# Minibinder design against a Paenibacillus flagellatus polyketide cyclase

Target sequence (possibly one domain of the protein): MSVLQALTVTVTIARPPQEVYDYAREERNFAAWTTSFSRSIRQEDDWWIVETDEDPVYIRFVPRNDYGILDHEARVGDGSIVWNRMRVVPNGSGSEVLFTLFRQPDVSEAKFAEDAGMVRRDLETLRRVLEG

Starting binder, 94 residues: PVNREELREALREVFANAPHAELLTPEIATRAIEKLIDRIERAGVPVDGAIIREEIGRLLSDPRRAEFIFEQLRRHFGDDPIVLQGLVKFLRRR

The site on the cyclase comprised strand residues Arg42, Glu44, Trp47, Ile49, Tyr58, Arg75, Val76, Gly79 and Ser80, and loop residues Asp45, Asp55, Pro56, Gly77 and Asp78. It offered an aromatic and aliphatic patch along with several acidic side chains. The starting binder faced it with helix 4, helix 5 and the loop between them. All structures and binding outcomes here were computed, and none was measured. Changes always refer to the binder.

Round 1. E22R and R75K together came out ahead of the starting design in the prediction. Binder loop position 22 had no stable contact with the target before or after. On helix 4, binder Arg75 had packed against target Asp45 and formed salt bridges to Asp45 and Asp46, whereas lysine kept only the Asp45 interactions. Binder Asp80 also lost its hydrogen bond to target Tyr58. These contacts did not explain the gain. The variant became the current lead.

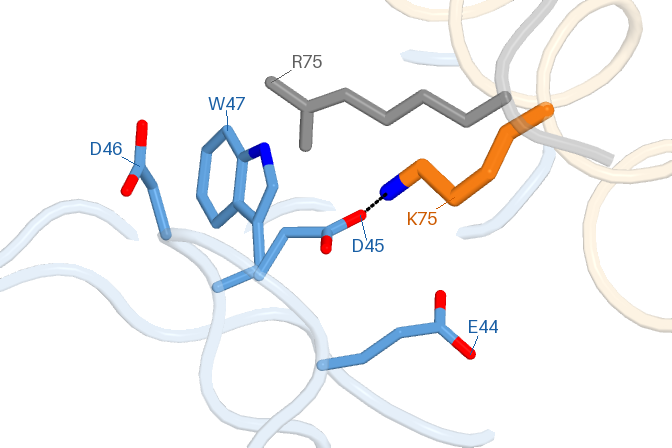
Binder change R75K near target Glu44, Asp45, Asp46 and Trp47, with the old side chain gray, the new one orange and the target residues blue. These views use one predicted model apiece and draw its polar contacts as dashes; the text follows the consensus of the predictions, so the two can differ.

Round 2. V83A was predicted to impair binding severely and was dropped. Binder Val83, on helix 5, had only grazed target Tyr58 and Gly77, yet with alanine there the complex could not be modelled reliably. The branched side chain may have filled space that supported the binding face.

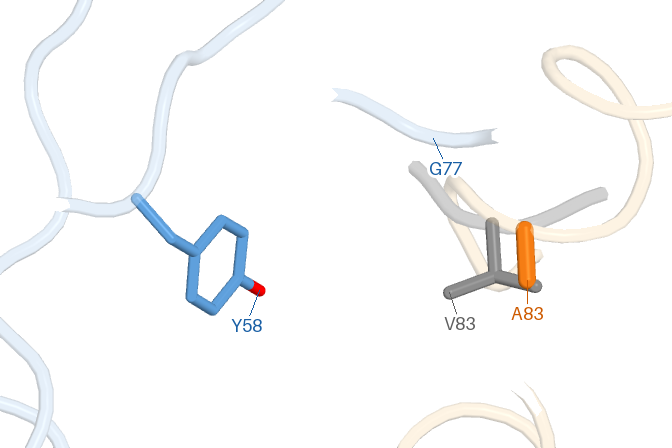
Binder change V83A beside target Tyr58 and Gly77.

Round 3. For I69S with L87K, the predicted effect was strongly negative. Binder Ile69 on helix 4 had rested against target Asp78, and binder Leu87 on helix 5 had lightly touched it. The variant had no dependable binding geometry and was discarded. Both changes made hydrophobic positions polar, possibly disturbing the packing between the helices, but neither could be singled out.

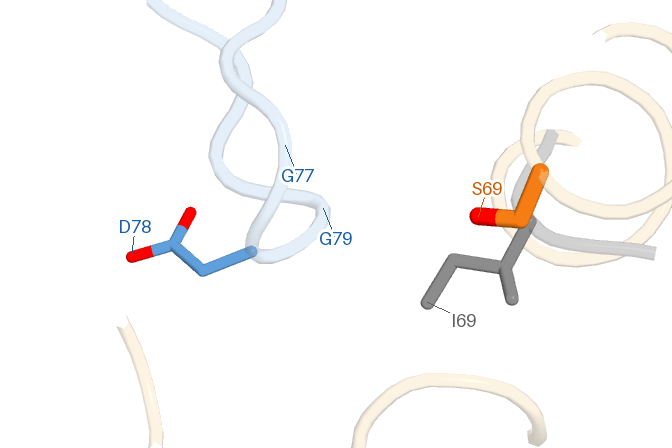
Binder change I69S near target Gly77, Asp78 and Gly79.

Round 4. F90L came out far behind the current lead in the prediction and was not kept. Binder Phe90, on helix 5, had brushed target Asp78, while leucine made no lasting contact. Binder Arg65 lost its salt bridge and backbone hydrogen bond to Asp78, and binder Leu59 moved against that residue. The phenyl ring may therefore have helped organize the surroundings of this target loop.

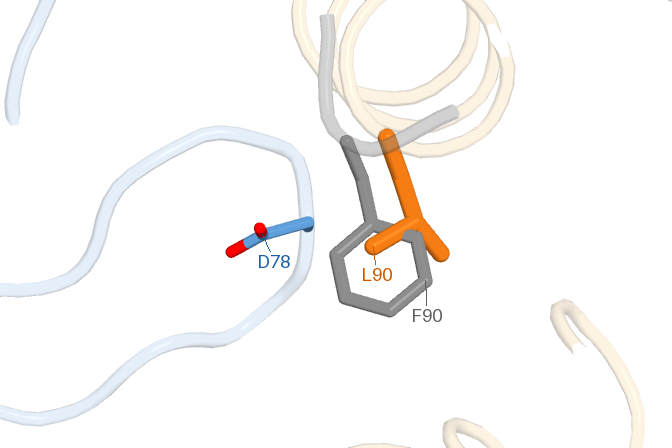
Binder change F90L near target Asp78.

Round 5. K75R was predicted to impair binding. Arginine on binder helix 4 kept the interactions with target Asp45 and restored the salt bridge to Asp46, and binder Asp80 again hydrogen-bonded to target Tyr58. This reversal isolated position 75 and favored lysine, though the contacts did not show why. More polar contacts had not meant a better prediction, and binder Lys75 stayed.

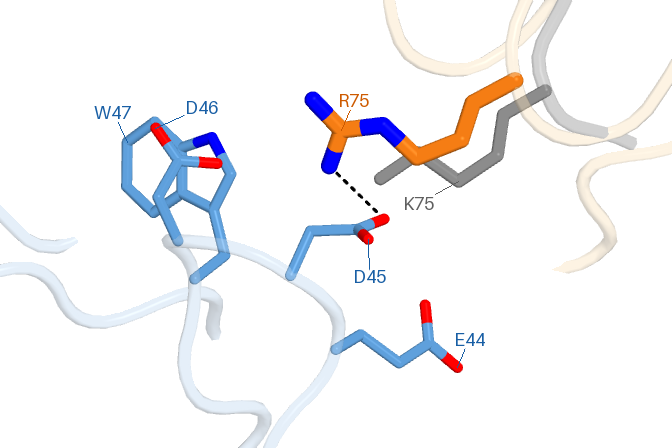
Binder change K75R with target Glu44, Asp45, Asp46 and Trp47.

Round 6. The helix 4 pair I69V and Q72R came out behind in the prediction. Valine only skimmed target Gly77, Asp78 and Gly79, where isoleucine had packed against Asp78. Binder Gln72 had been in marginal contact with target Glu44, Trp47 and Tyr58, whereas arginine formed salt bridges to Glu44 and Asp45 and lay against Tyr58. Looser packing at 69 may have outweighed the charge pairing. Neither change was adopted.

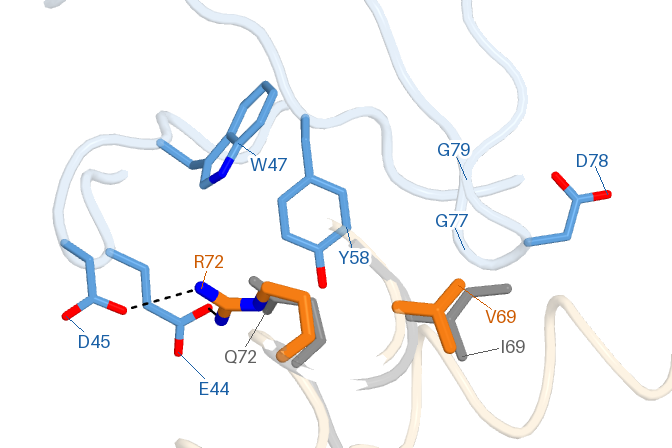
Binder changes Q72R and I69V with target Glu44, Asp45, Trp47, Tyr58 and the Gly77 to Gly79 segment.

Round 7. R65S with D80S was predicted to impair binding greatly and was rejected. Binder Arg65, on helix 4, had held target Asp78 through a salt bridge and a backbone hydrogen bond while lying along Gly79 and Ser80. Serine, short and uncharged, scarcely reached target Arg75 and Gly79, and binder Leu59 settled against Asp78. In the binder loop, serine at 80 lost aspartate's faint contact with target Tyr58. Losing the arginine seemed the likelier cause, though it was not isolated.

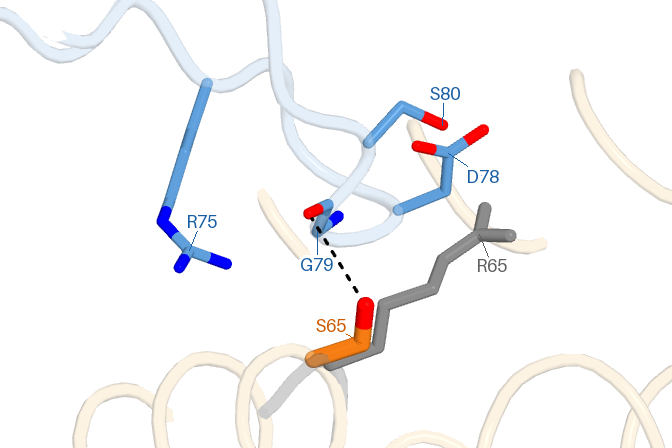
Binder change R65S near target Arg75, Asp78, Gly79 and Ser80.

Round 8. The predicted effect of I69R alone was strongly negative, and it was dropped. Isoleucine on binder helix 4 had packed against target Asp78, but arginine gave no reliable model of the complex. Despite the nearby acid, this position apparently needed hydrophobic bulk more than a complementary charge.

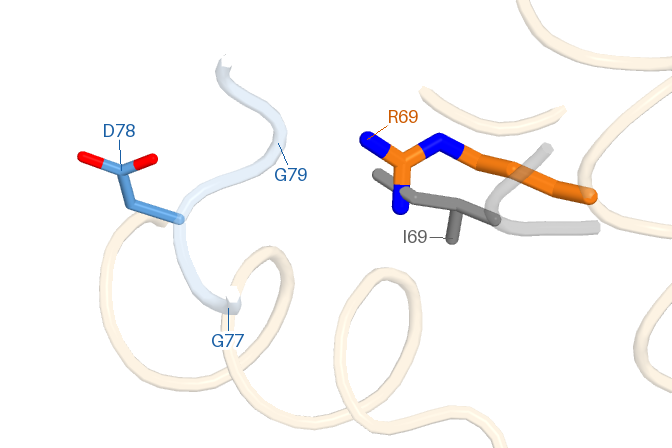
Binder change I69R near target Gly77, Asp78 and Gly79.

Round 9. I82H and L87N, both on helix 5, came out far behind in the prediction. Binder Ile82 had nestled against target Ile49, Pro56 and Tyr58, and binder Leu87 had just reached target Asp78. The variant could not be placed on the target with confidence and was set aside. A polar imidazole plausibly suited that nonpolar patch poorly, although asparagine at 87 could also have contributed.

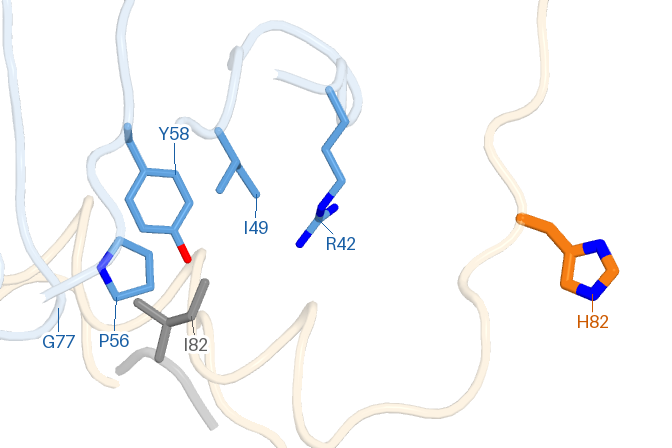
Binder change I82H, laid onto the earlier design's pose, with target Arg42, Ile49, Pro56, Tyr58 and Gly77.

Round 10. Combining R65K and Q72F on helix 4 was predicted to impair binding heavily. Binder Arg65 had engaged target Asp78, Gly79 and Ser80, and binder Gln72 had grazed target Glu44, Trp47 and Tyr58. No trustworthy bound arrangement emerged, and the current lead stood. Lysine retained the charge but lacked arginine's broad hydrogen-bonding group, while phenylalanine put a bulky ring near an acid. Either could have been responsible.

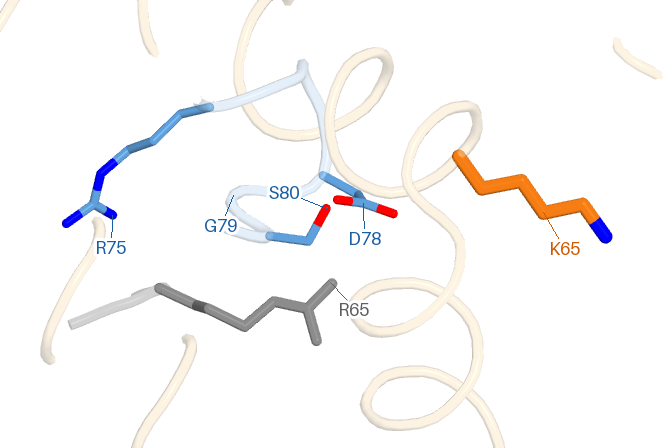
Binder change R65K, laid onto the earlier design's pose, with target Arg75, Asp78, Gly79 and Ser80.

Round 11. D80N was predicted to improve binding and became the current lead. In the loop between helices 4 and 5, binder Asp80 had only brushed target Tyr58, whereas asparagine hydrogen-bonded to it. Binder Arg64 lost a backbone hydrogen bond to target Arg75. Aspartate had also bonded to Tyr58 in earlier designs, so the advantage may have come partly from removing a negative charge facing an acidic site.

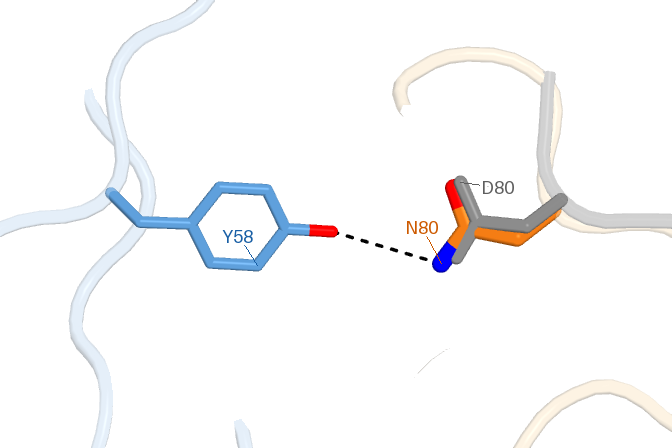
Binder change D80N beside target Tyr58.

Round 12. V2I with Q72R came out about level with the current lead in the prediction and was not carried forward. Binder position 2, in the N-terminal loop, made no sustained target contact as either residue. On helix 4, arginine kept glutamine's packing against target Tyr58 and added packing against Trp47 and salt bridges to Glu44 and Asp45. The cost of stripping water from these charges may have offset their attraction.

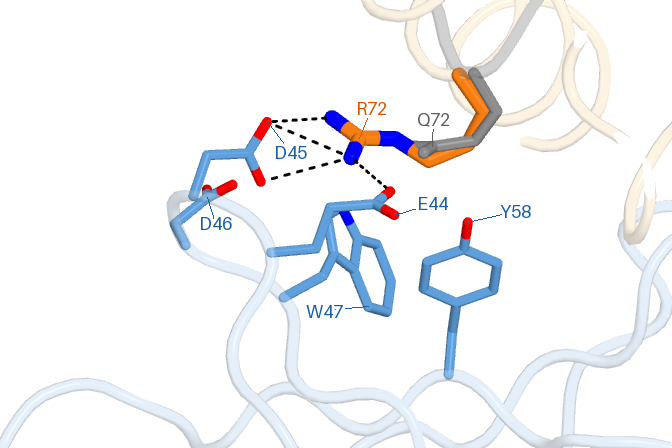
Binder change Q72R with target Glu44, Asp45, Asp46, Trp47 and Tyr58.

Round 13. For Q72R with F77G, the predicted effect was positive, and both entered the current lead. Where binder Gln72 had lain against target Tyr58, arginine again added Trp47 packing and salt bridges to Glu44 and Asp45. Binder loop position 77 had no stable target contact either way, but its neighbor His76 now packed against target Glu44. Glycine's flexibility may have let the end of helix 4 settle closer, although F77G was never tested alone.

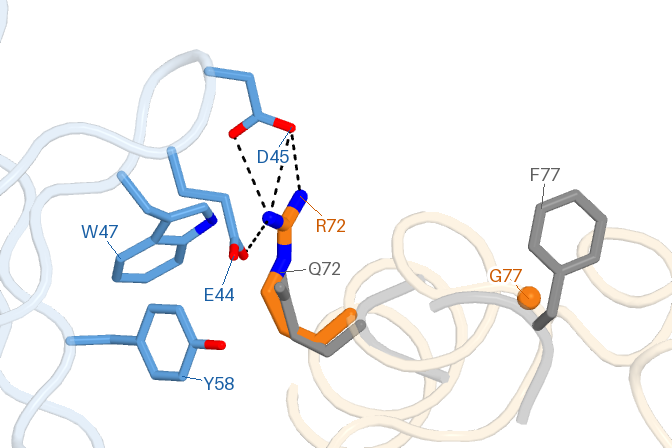
Binder changes Q72R and F77G with target Glu44, Asp45, Trp47 and Tyr58.

Round 14. R65N with L87I came out well behind in the prediction, a large loss, and was discarded. Asparagine on binder helix 4 kept the hydrogen bond to the target Asp78 backbone and the packing against Gly79, but lost the Asp78 salt bridge and the Ser80 hydrogen bond. On helix 5, isoleucine only grazed Asp78 where leucine had packed against it, and binder Leu59 moved in. Both changes loosened the hold on this loop, so their effects could not be separated.

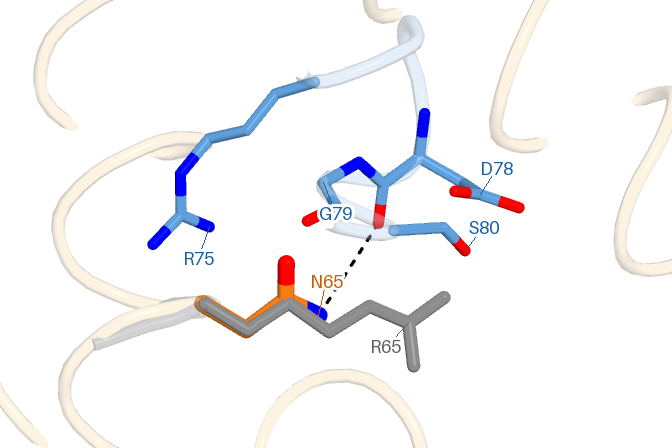
Binder change R65N near target Arg75, Asp78, Gly79 and Ser80.

Round 15. G86P was predicted to impair binding sharply and was not kept. Binder Gly86, within helix 5, had lightly touched target Gly77 and Asp78. Proline pressed against Gly77, as did binder Phe68, and binder Arg64 regained its backbone hydrogen bond to target Arg75. However, target Asp78 lost its salt bridge with binder Arg65 and its packing with binder Phe90, and binder Asn80 no longer bonded to target Tyr58. Proline lacks a backbone NH and probably distorted the helix or crowded the target loop.

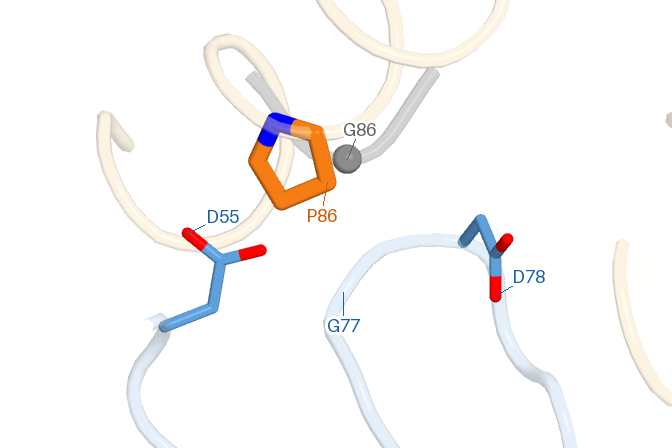
Binder change G86P with target Asp55, Gly77 and Asp78.

Round 16. R72T came out behind in the prediction, so arginine stayed. Threonine on binder helix 4 still met target Tyr58 but lost the Trp47 packing and the salt bridges to Glu44 and Asp45. Binder Arg64 also ended up near the like-charged target Arg75. Arginine's reach and charge appeared useful in this background, even though they had brought no net gain in round 12.

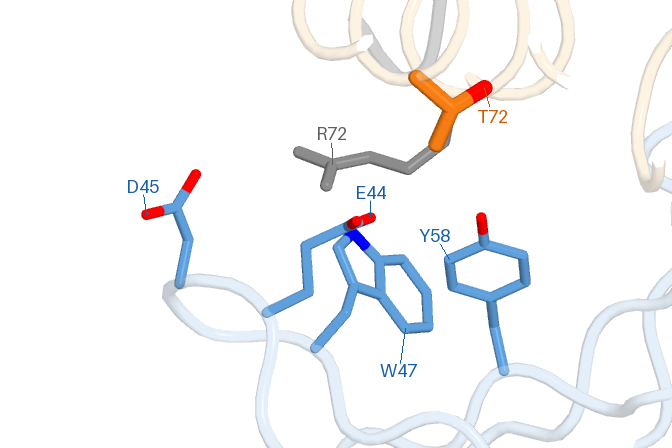
Binder change R72T with target Glu44, Asp45, Trp47 and Tyr58.

Round 17. E5A with Q85N left predicted binding essentially unchanged and was not adopted. Neither binder position 5 on helix 1 nor position 85 on helix 5 had a persistent target contact before or after, consistent with the neutral result.

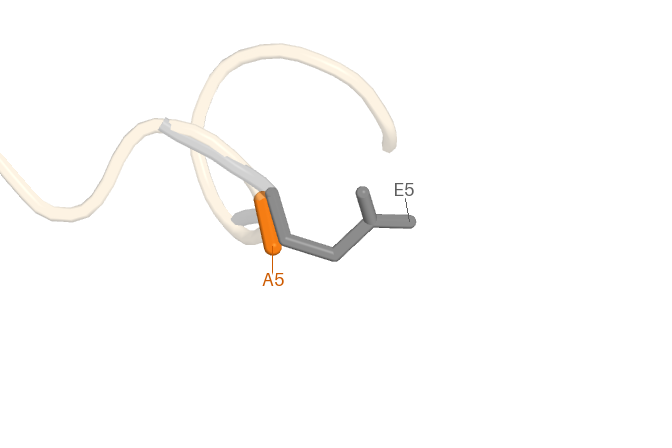
Binder change E5A, with no target residue close enough to be drawn.

Round 18. The predicted effect of R65L with F90Y was strongly negative, and the pair was rejected. Leucine on binder helix 4 retained packing against target Gly79 but none of arginine's polar interactions with Asp78 and Ser80. On helix 5, tyrosine only brushed Asp78 where phenylalanine had packed against it, and binder Leu87 lost its packing there too. The weakened hold on that loop was a likely cause, though neither change was isolated.

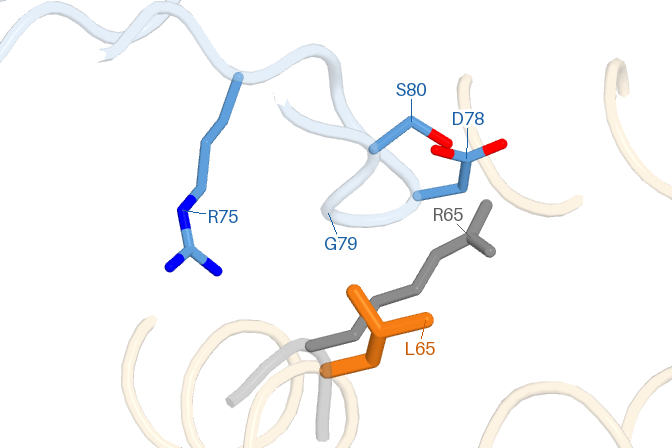
Binder change R65L near target Arg75, Asp78, Gly79 and Ser80.

The best design overall came from round 13 and carried E22R, Q72R, R75K, F77G and D80N. It came out far ahead of the starting binder in the prediction, with a confidently modelled interface.

Final binder: PVNREELREALREVFANAPHARLLTPEIATRAIEKLIDRIERAGVPVDGAIIREEIGRLLSDPRRAEFIFERLRKHGGDNPIVLQGLVKFLRRR

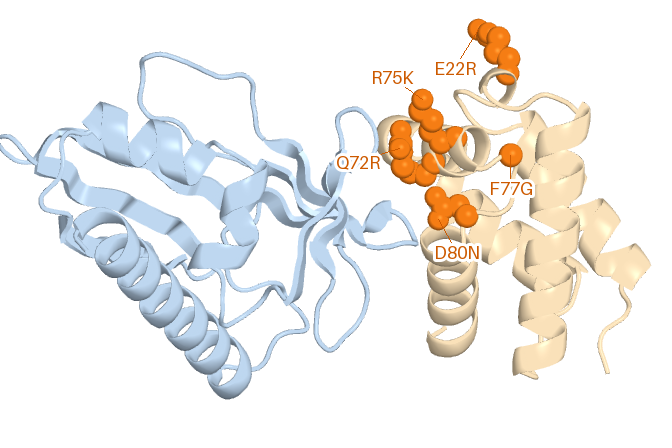
The whole final complex, with the target pale blue, the binder pale orange and side chains that differ from the start as orange spheres.

The predictions favored a binder that surrounded target Asp78, with Arg65 supplying charge and hydrogen bonds, Arg93 another salt bridge, and Ile69, Leu87 and Phe90 nonpolar packing. Every variant replacing binder Arg65 fell far behind, although each carried a second change. On the target's hydrophobic patch, binder Phe68 covered Trp47 and Tyr58, and binder Ile82 met Ile49, Pro56 and Tyr58. Neutral binder Asn80 was preferred to aspartate as a partner for the tyrosine.

Along the acidic edge, the favored binder residues were Arg72, in combination with Gly77, toward target Glu44 and Asp45, and lysine rather than arginine at 75 toward Asp45. Binder His76 bonded to target Glu44 and binder Lys89 paired with target Asp55, though binder positions 68, 76, 89 and 93 were never varied. The predictions argued against shrinking binder Val83 or Phe90, placing proline at 86 or arginine at 69, and, less certainly, putting polar residues at 82 and 87. They favored preserving these nonpolar supports even where contact with the target was light.